# Mutating a minibinder against ribosomal protein uS4

The target is small ribosomal subunit protein uS4 from Verrucomicrobiota.

Target sequence: MGLIEKQKLRYYYGLLERQFRGVYERALKKRGVTGETMLQILETRLDSVVYNLGFGVTRAAARQFVTHGHVKVNGRKVNVPSFAAKVNDVIEVADNKVARQLATKAMEGATSRAVPEWLTLNKEAFKGSLVRMPTKEDINPIANEQAVVEFYSR

Starting binder: GSPEERALERRIEELAARIKQVMREKGLEEILAPFEENFGGIKPANLPLEFKRAMVEHYEKLLEEAEQ

Predicted starting complex, target first:
Amino acid sequence: MGLIEKQKLRYYYGLLERQFRGVYERALKKRGVTGETMLQILETRLDSVVYNLGFGVTRAAARQFVTHGHVKVNGRKVNVPSFAAKVNDVIEVADNKVARQLATKAMEGATSRAVPEWLTLNKEAFKGSLVRMPTKEDINPIANEQAVVEFYSR
Amino acid sequence: GSPEERALERRIEELAARIKQVMREKGLEEILAPFEENFGGIKPANLPLEFKRAMVEHYEKLLEEAEQ
């Protein structure tokens, strides 16, 4: 069922329908396989990267961490959860006590989640970086992305 | 916590329960696990006040969509 697979993926990343359709539309315009491109766009959102680095306990917490100005990209604050992180972007926790305390608690709770191989993390510096784009295998999607593509192509 | 914080915490829990109930009523049980993965594991009391306010707003939008 294409609808169910779309809803699984959308709720996993916490997006409203308009936002999620926008991801599909952007992926459709890019070269390559649309399904994998959608997964890459979703997983390289700033909130997803913050979650994968361990600065947020869940994807929802990571989204709020970003929107409240606790994250810098390449030395500048970025508070847009949908910001597209790129290879070699440096993602760091803002240099203030509240942000660093929240990130420290999140990282302590995330010890059972390994940082993905496409990211690096320096816990002491509160810095991470994208070393490459994630593959579909790195993402290990919760839903069949091809079924999502087929859902929107009708 | 403050009265506002406790009210927001109750609202977050209520909204999450409503979203899950709507998914069950519509026969969309397969969506429950993805929803819990994204939002589960956070106790509202452990969040800053501003996060609680934003989560309520976000959950209200998700519920409106789930009811469609």

All structures and effects on binding described here come from computation, not from experiment.

## Design 1

After F to W at position 51 and A to Q at position 66, both in helix 3, the binder is predicted to bind tighter. W51 keeps the phenylalanine's contacts with target Q64, F65 and H68, and trades H70 for L102, which binder P48 releases. Q66, like the alanine, only grazes target Y11. The larger ring is a plausible source of the gain, but the mutations arrive together and neither can take the credit. This becomes the working design.

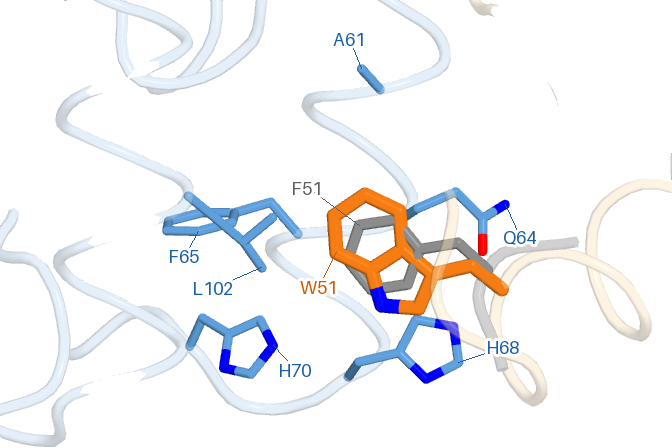
F to W at position 51 beside target Q64, F65, H68, H70 and L102, with the old side chain gray, the new one orange and target residues blue. The close-ups each come from a single predicted structure, whose polar contacts are dashed; the text counts only contacts that most of the models share.

## Design 2

Combining F to M at position 35 with E to D at position 37 badly hurts predicted binding. These helix 2 residues had rested against target Y11 and Y12, respectively, and the variant cannot be placed reliably on the target. Losing an aromatic ring could matter, as could aspartate's shorter reach and poorer helix propensity. Neither mutation is kept.

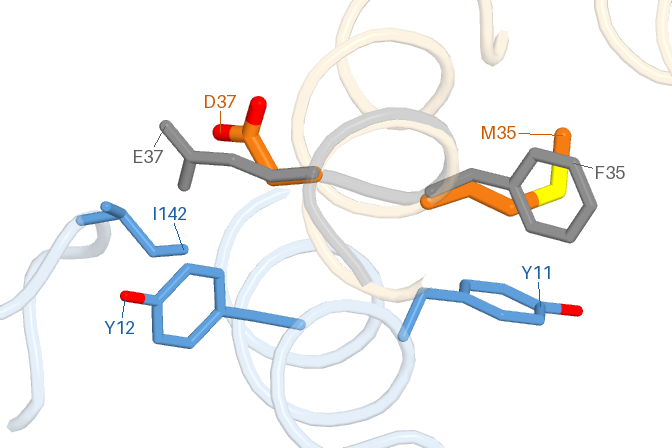
F to M at position 35 and E to D at position 37, with target Y11, Y12 and I142.

## Design 3

The binder with E to Q at position 37 roughly matches the working design in predicted binding. Glutamine lies against target Y12 just as glutamate does. The two have nearly the same shape, so the negative charge seems to matter little here. E37 stays.

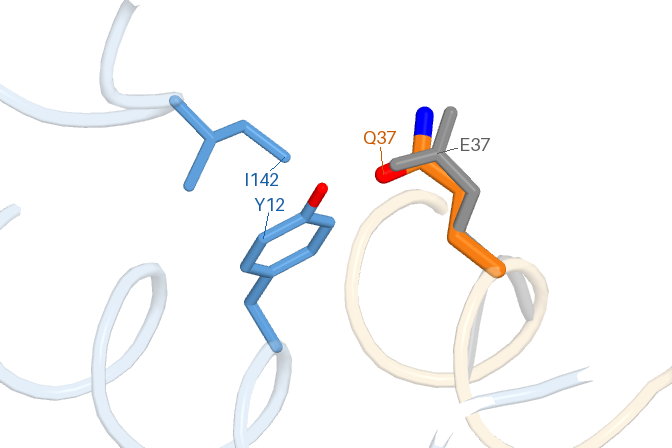
E to Q at position 37, with target Y12 and I142.

## Design 4

Applied to the working design, P to W at position 34 and W to N at position 51 strongly disfavor predicted binding. No dependable complex emerges. P34, in helix 2, had fitted against target K8, Y12 and I142, where tryptophan may be too bulky. Asparagine, meanwhile, offers little to cover the surface around target F65 and H68. Either could be responsible, and both are dropped.

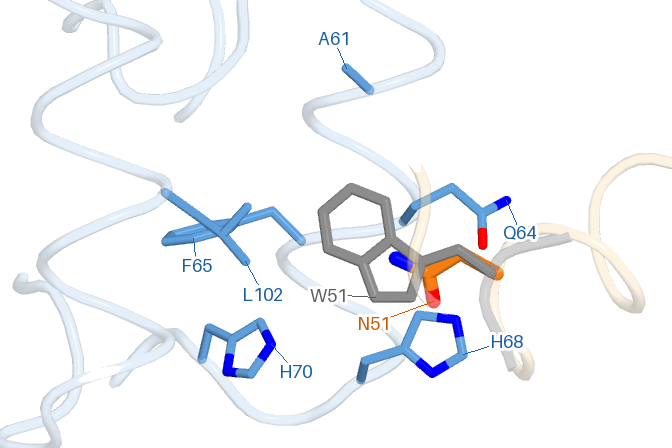
W to N at position 51, with the variant overlaid on the earlier pose, near target Q64, F65, H68 and L102.

## Design 5

Once I to V at position 31 is in the sequence, affinity is expected to be higher. This helix 2 valine retains the contacts with target Q7 and Y11 and adds K8, which binder E30 lets go. Binder Q66 also forms a hydrogen bond to target Y11, while N38 loses one to the backbone of target Y12. Removing a methyl group may let the helix seat more comfortably. V31 joins the working design.

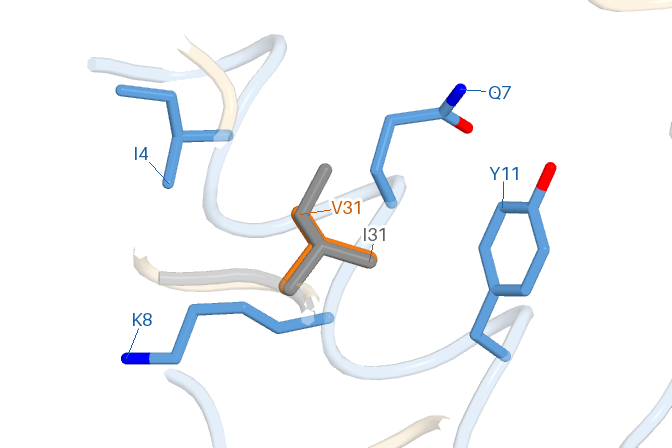
I to V at position 31, with target I4, Q7, K8 and Y11.

## Design 6

After V to I at position 31 and L to M at position 62, the binder is predicted to bind much more loosely. I31 reaches the same target residues as valine, but M62, in helix 3, lies against target Y11 instead of L16, and binder F39 leaves target G14. Undoing the valine presumably costs something, and methionine may add to that by vacating L16, though it is not tested alone. V31 and L62 stay.

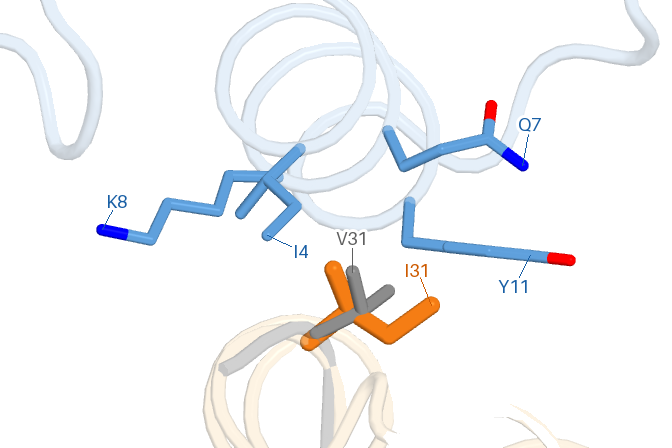
V to I at position 31, with target I4, Q7, K8 and Y11.

## Design 7

Changing Q to L at position 66 greatly helps predicted binding. The hydrogen bond from glutamine to target Y11 disappears, and leucine only brushes target Q7 and Y11, while the backbone of binder L62 gains a hydrogen bond to Y11. Such light contact hardly explains so large an effect. A nonpolar residue that favors helices may steady the end of helix 3 and improve how it meets the tyrosine. L66 is carried forward.

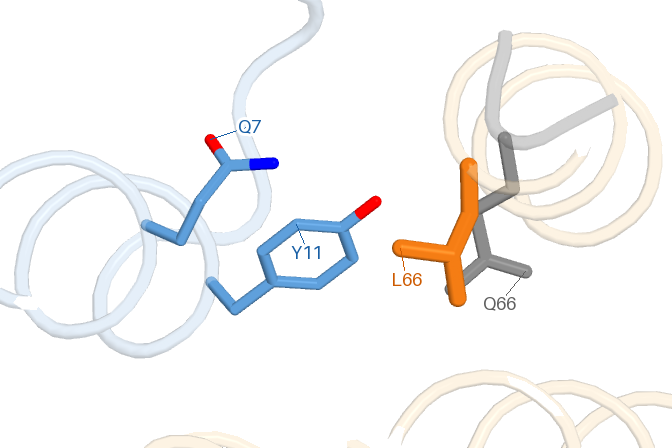
Q to L at position 66, with target Q7 and Y11.

## Design 8

The binder with N to G at position 46 is predicted to bind about as well as the working design. In the loop between helices 2 and 3, asparagine skims target K105 and glycine skims target L102. Some contacts shuffle around binder L28 and E30, with no net effect. This side chain appears to contribute little, and N46 is left in place.

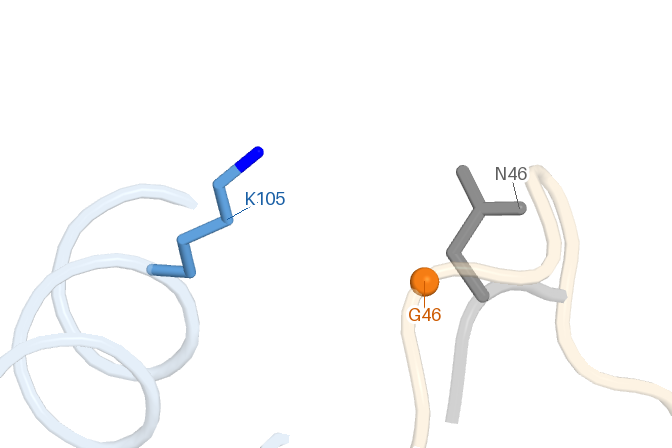
N to G at position 46, with target K105.

## Design 9

Applied to the working design, F to G at position 35 sharply disfavors predicted binding. Phenylalanine sits against target Y11, whereas glycine makes no lasting contact. Binder L28 moves against target I4, Q7 and K8, but does not compensate. The mutation removes an aromatic partner for Y11 and puts a flexible residue in helix 2, and both probably count. F35 stays.

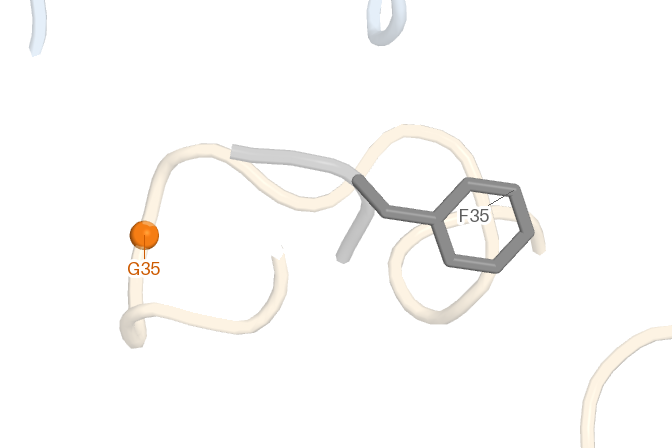
F to G at position 35, with the old binder overlaid on the new pose and no target residue near enough to draw.

## Design 10

Once N to Q at position 38 is in the sequence, predicted affinity is much lower. In the working design, this helix 2 asparagine touches target R59 and hydrogen-bonds to its backbone. Glutamine instead lies against target Y12, with its own backbone bonding to target T58. Binder F39 also loses target Y13 and R59. The amide is unchanged, so the extra methylene seems to make it too long for the site. N38 is retained.

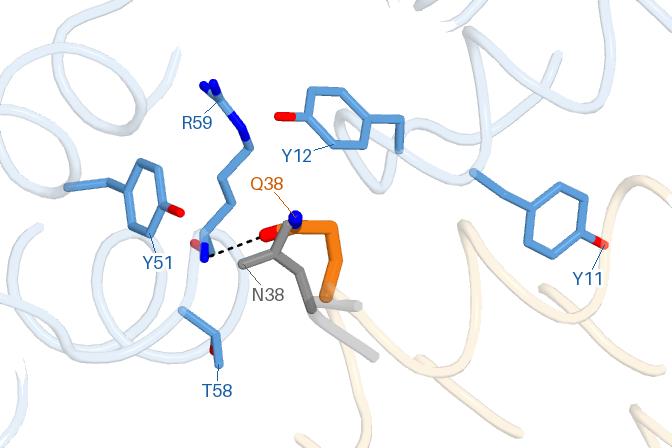
N to Q at position 38, with target Y11, Y12, T58 and R59.

## Design 11

After L to S at position 66, the binder is predicted to bind more loosely. Serine makes a hydrogen bond to target Y11, which leucine only grazes, and binder V31 and P34 lose target Q7 and K8, respectively. Glutamine also made such a bond and also trailed leucine. Nonpolar character or helix stability therefore seems worth more here than a polar contact. L66 stays.

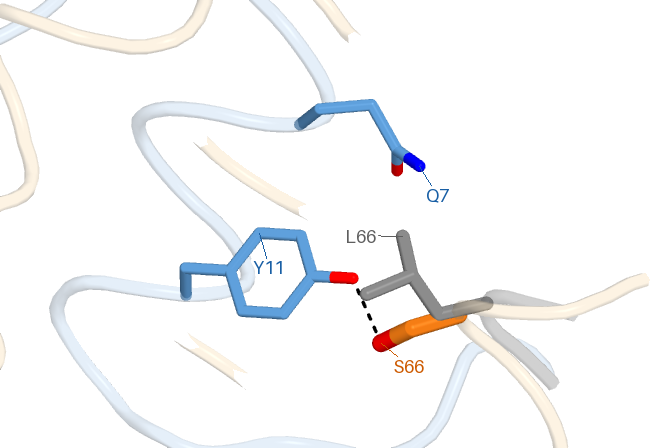
L to S at position 66, with target Q7 and Y11.

## Design 12

Changing H to R at position 58 hurts predicted binding. This helix 3 histidine hydrogen-bonds to the backbone of target G14 and to target R63, fitting against both. Arginine keeps the G14 bond and adds one to target Q19, but gives up the close fit and brings its positive charge near R63. Repulsion probably contributes, which a largely neutral histidine would avoid. H58 is kept.

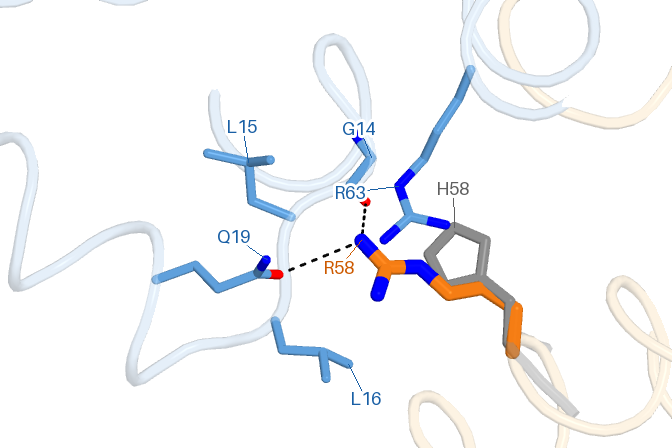
H to R at position 58, with target G14, L16, Q19 and R63.

## Design 13

The binder with M to T at position 23 falls far short of the working design in predicted binding. Methionine reaches from helix 1 to target Y11, while threonine makes no sustained contact. Binder N38 also shifts from target R59 to the backbone of Y11 and Y12. A short, polar, branched side chain apparently cannot replace the long nonpolar one beside the tyrosine. M23 stays.

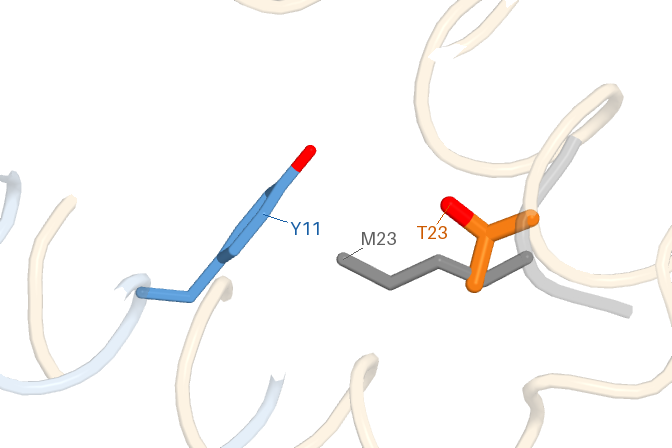
M to T at position 23, with target Y11.

## Design 14

Applied to the working design, E to R at position 65 strongly disfavors predicted binding. This helix 3 glutamate forms a salt bridge with target R10, lies against L16 and E17, and hydrogen-bonds to the E17 backbone. With arginine, the model finds no trustworthy binding arrangement. The likely reason is that charge reversal turns attraction to R10 into repulsion. E65 is retained.

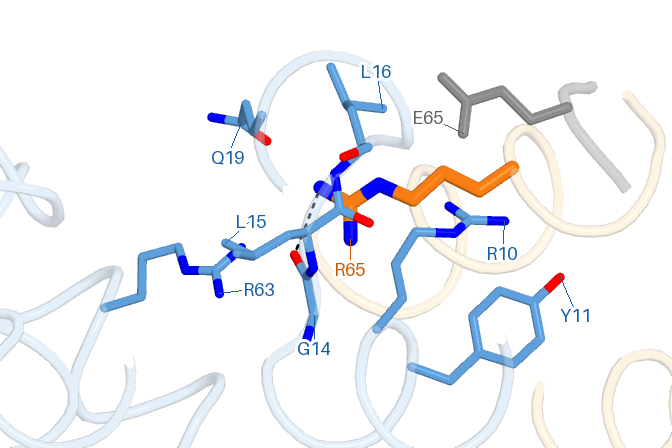
E to R at position 65, with target R10, Y11, L16 and R63.

## Design 15

Once P to I at position 34 is in the sequence, affinity is expected to be lower. Isoleucine keeps proline's contacts with target K8, Y12 and I142 and adds Y11, and binder E30 gains a salt bridge to K8. However, binder N38 loses its packing against target R59, and F39 leaves target Y13. Proline's compact ring may position the rest of helix 2 better. P34 stays.

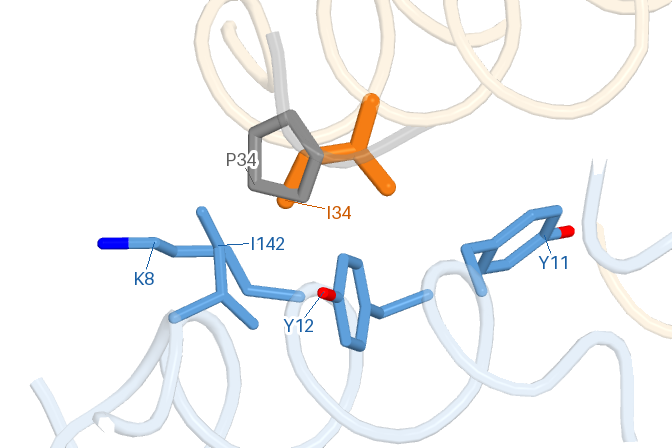
P to I at position 34, with target K8, Y11, Y12 and I142.

## Design 16

After W to Q at position 51, the binder is predicted to bind far more loosely. Tryptophan spans target A61, Q64, F65, H68 and L102, while glutamine holds only Q64 and H68. Binder M55 loses target Q64 as well. The nonpolar partners are the ones that go, suggesting that this patch needs a broad hydrophobic face. W51 is kept.

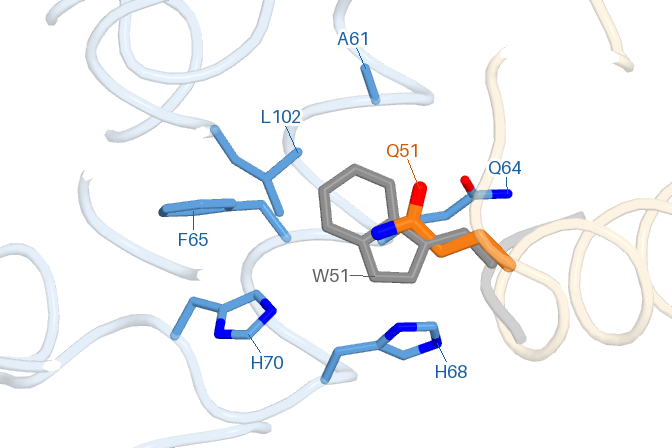
W to Q at position 51, with target A61, Q64, F65, H68 and L102.

## Design 17

Pairing V to Q at position 31 with F to K at position 39 severely hurts predicted binding, leaving no credible bound model. V31 had nestled against target Q7, K8 and Y11, and F39, in helix 2, against target Y13, G14, R59 and A60. Both sites lose a hydrophobic side chain, and lysine would put a positive charge near R59. The effects cannot be separated, and neither mutation is kept.

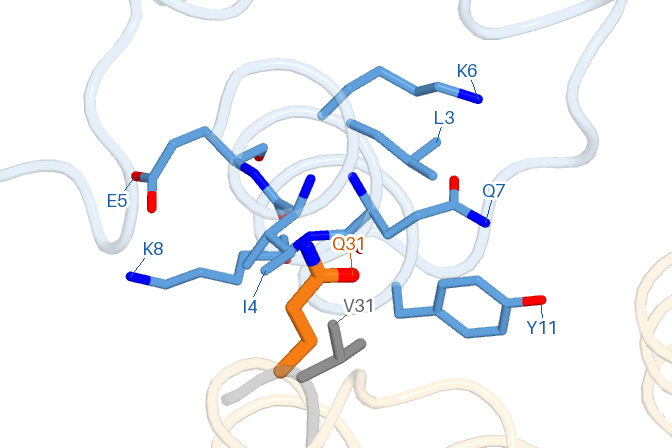
V to Q at position 31, with the variant overlaid on the earlier pose, near target I4, Q7, K8 and Y11.

## Design 18

The binder with L to F at position 28 is predicted to underperform the working design. Leucine, in the loop before helix 2, only just reaches target I4, whereas phenylalanine settles against target L3, I4 and Q7. Farther along, binder N38 loses target R59 in favor of Y12 and T58, and F39 loses target Y13. Added bulk at the edge may shift helix 2 out of its better position. L28 stays.

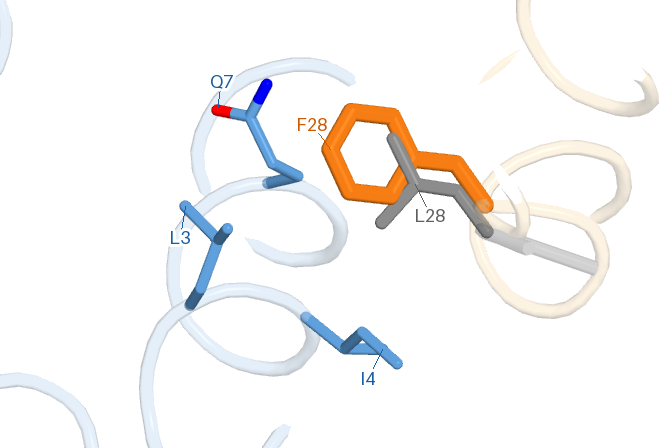
L to F at position 28, with target L3, I4 and Q7.

## Design 19

Applied to the working design, V to A at position 31 heavily disfavors predicted binding. Alanine keeps target Q7 but loses K8 and Y11, and binder N38 again leaves target R59. Since isoleucine also trailed valine, the site seems to select for size, with alanine too small and isoleucine a little too large. V31 stays.

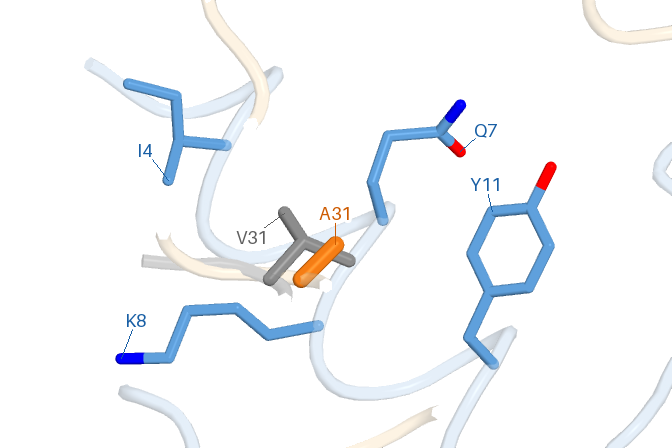
V to A at position 31, with target I4, Q7, K8 and Y11.

## What the target wants

The best design overall is design 7, which differs from the start by I to V at position 31, F to W at position 51 and A to L at position 66. Its interface is modelled with confidence, and it is predicted to bind far better than the starting binder.

Final binder: GSPEERALERRIEELAARIKQVMREKGLEEVLAPFEENFGGIKPANLPLEWKRAMVEHYEKLLEELEQ

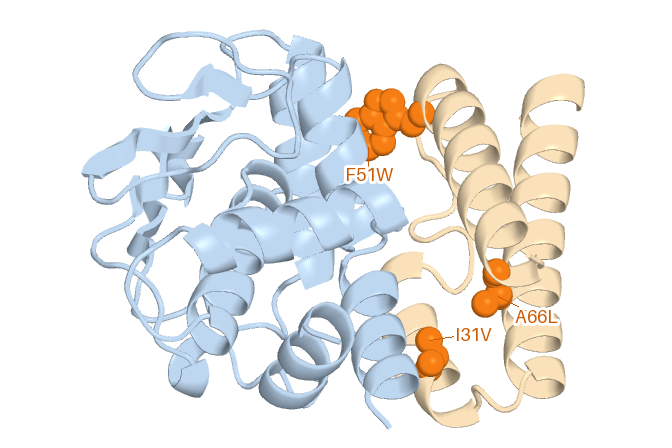
The whole final complex, with the target pale blue, the binder pale orange and the side chains that differ from the start as orange spheres.

The predictions favor surrounding target Y11 with nonpolar binder side chains: a long methionine at 23, a valine at 31 and an aromatic ring at 35. Leucine is preferred at 66, even over polar residues that hydrogen-bond to the tyrosine. A second patch, around target F65, H68 and L102, favors a large aromatic at binder position 51. Binder F39 and L62 also sit in the interface, though neither was mutated alone.

The polar contacts call for the right length and charge. The models favor a short amide at binder position 38 for the backbone of target R59, histidine at 58 between target G14 and R63, and glutamate at 65 opposite target R10. The charge at binder position 37 and the side chain at 46 appear to matter little.

The predictions argue against positive charges facing the target's arginines, against trimming the hydrophobic residues around Y11, and against extra bulk at binder positions 28 and 34, where new local contacts come with losses farther along helix 2.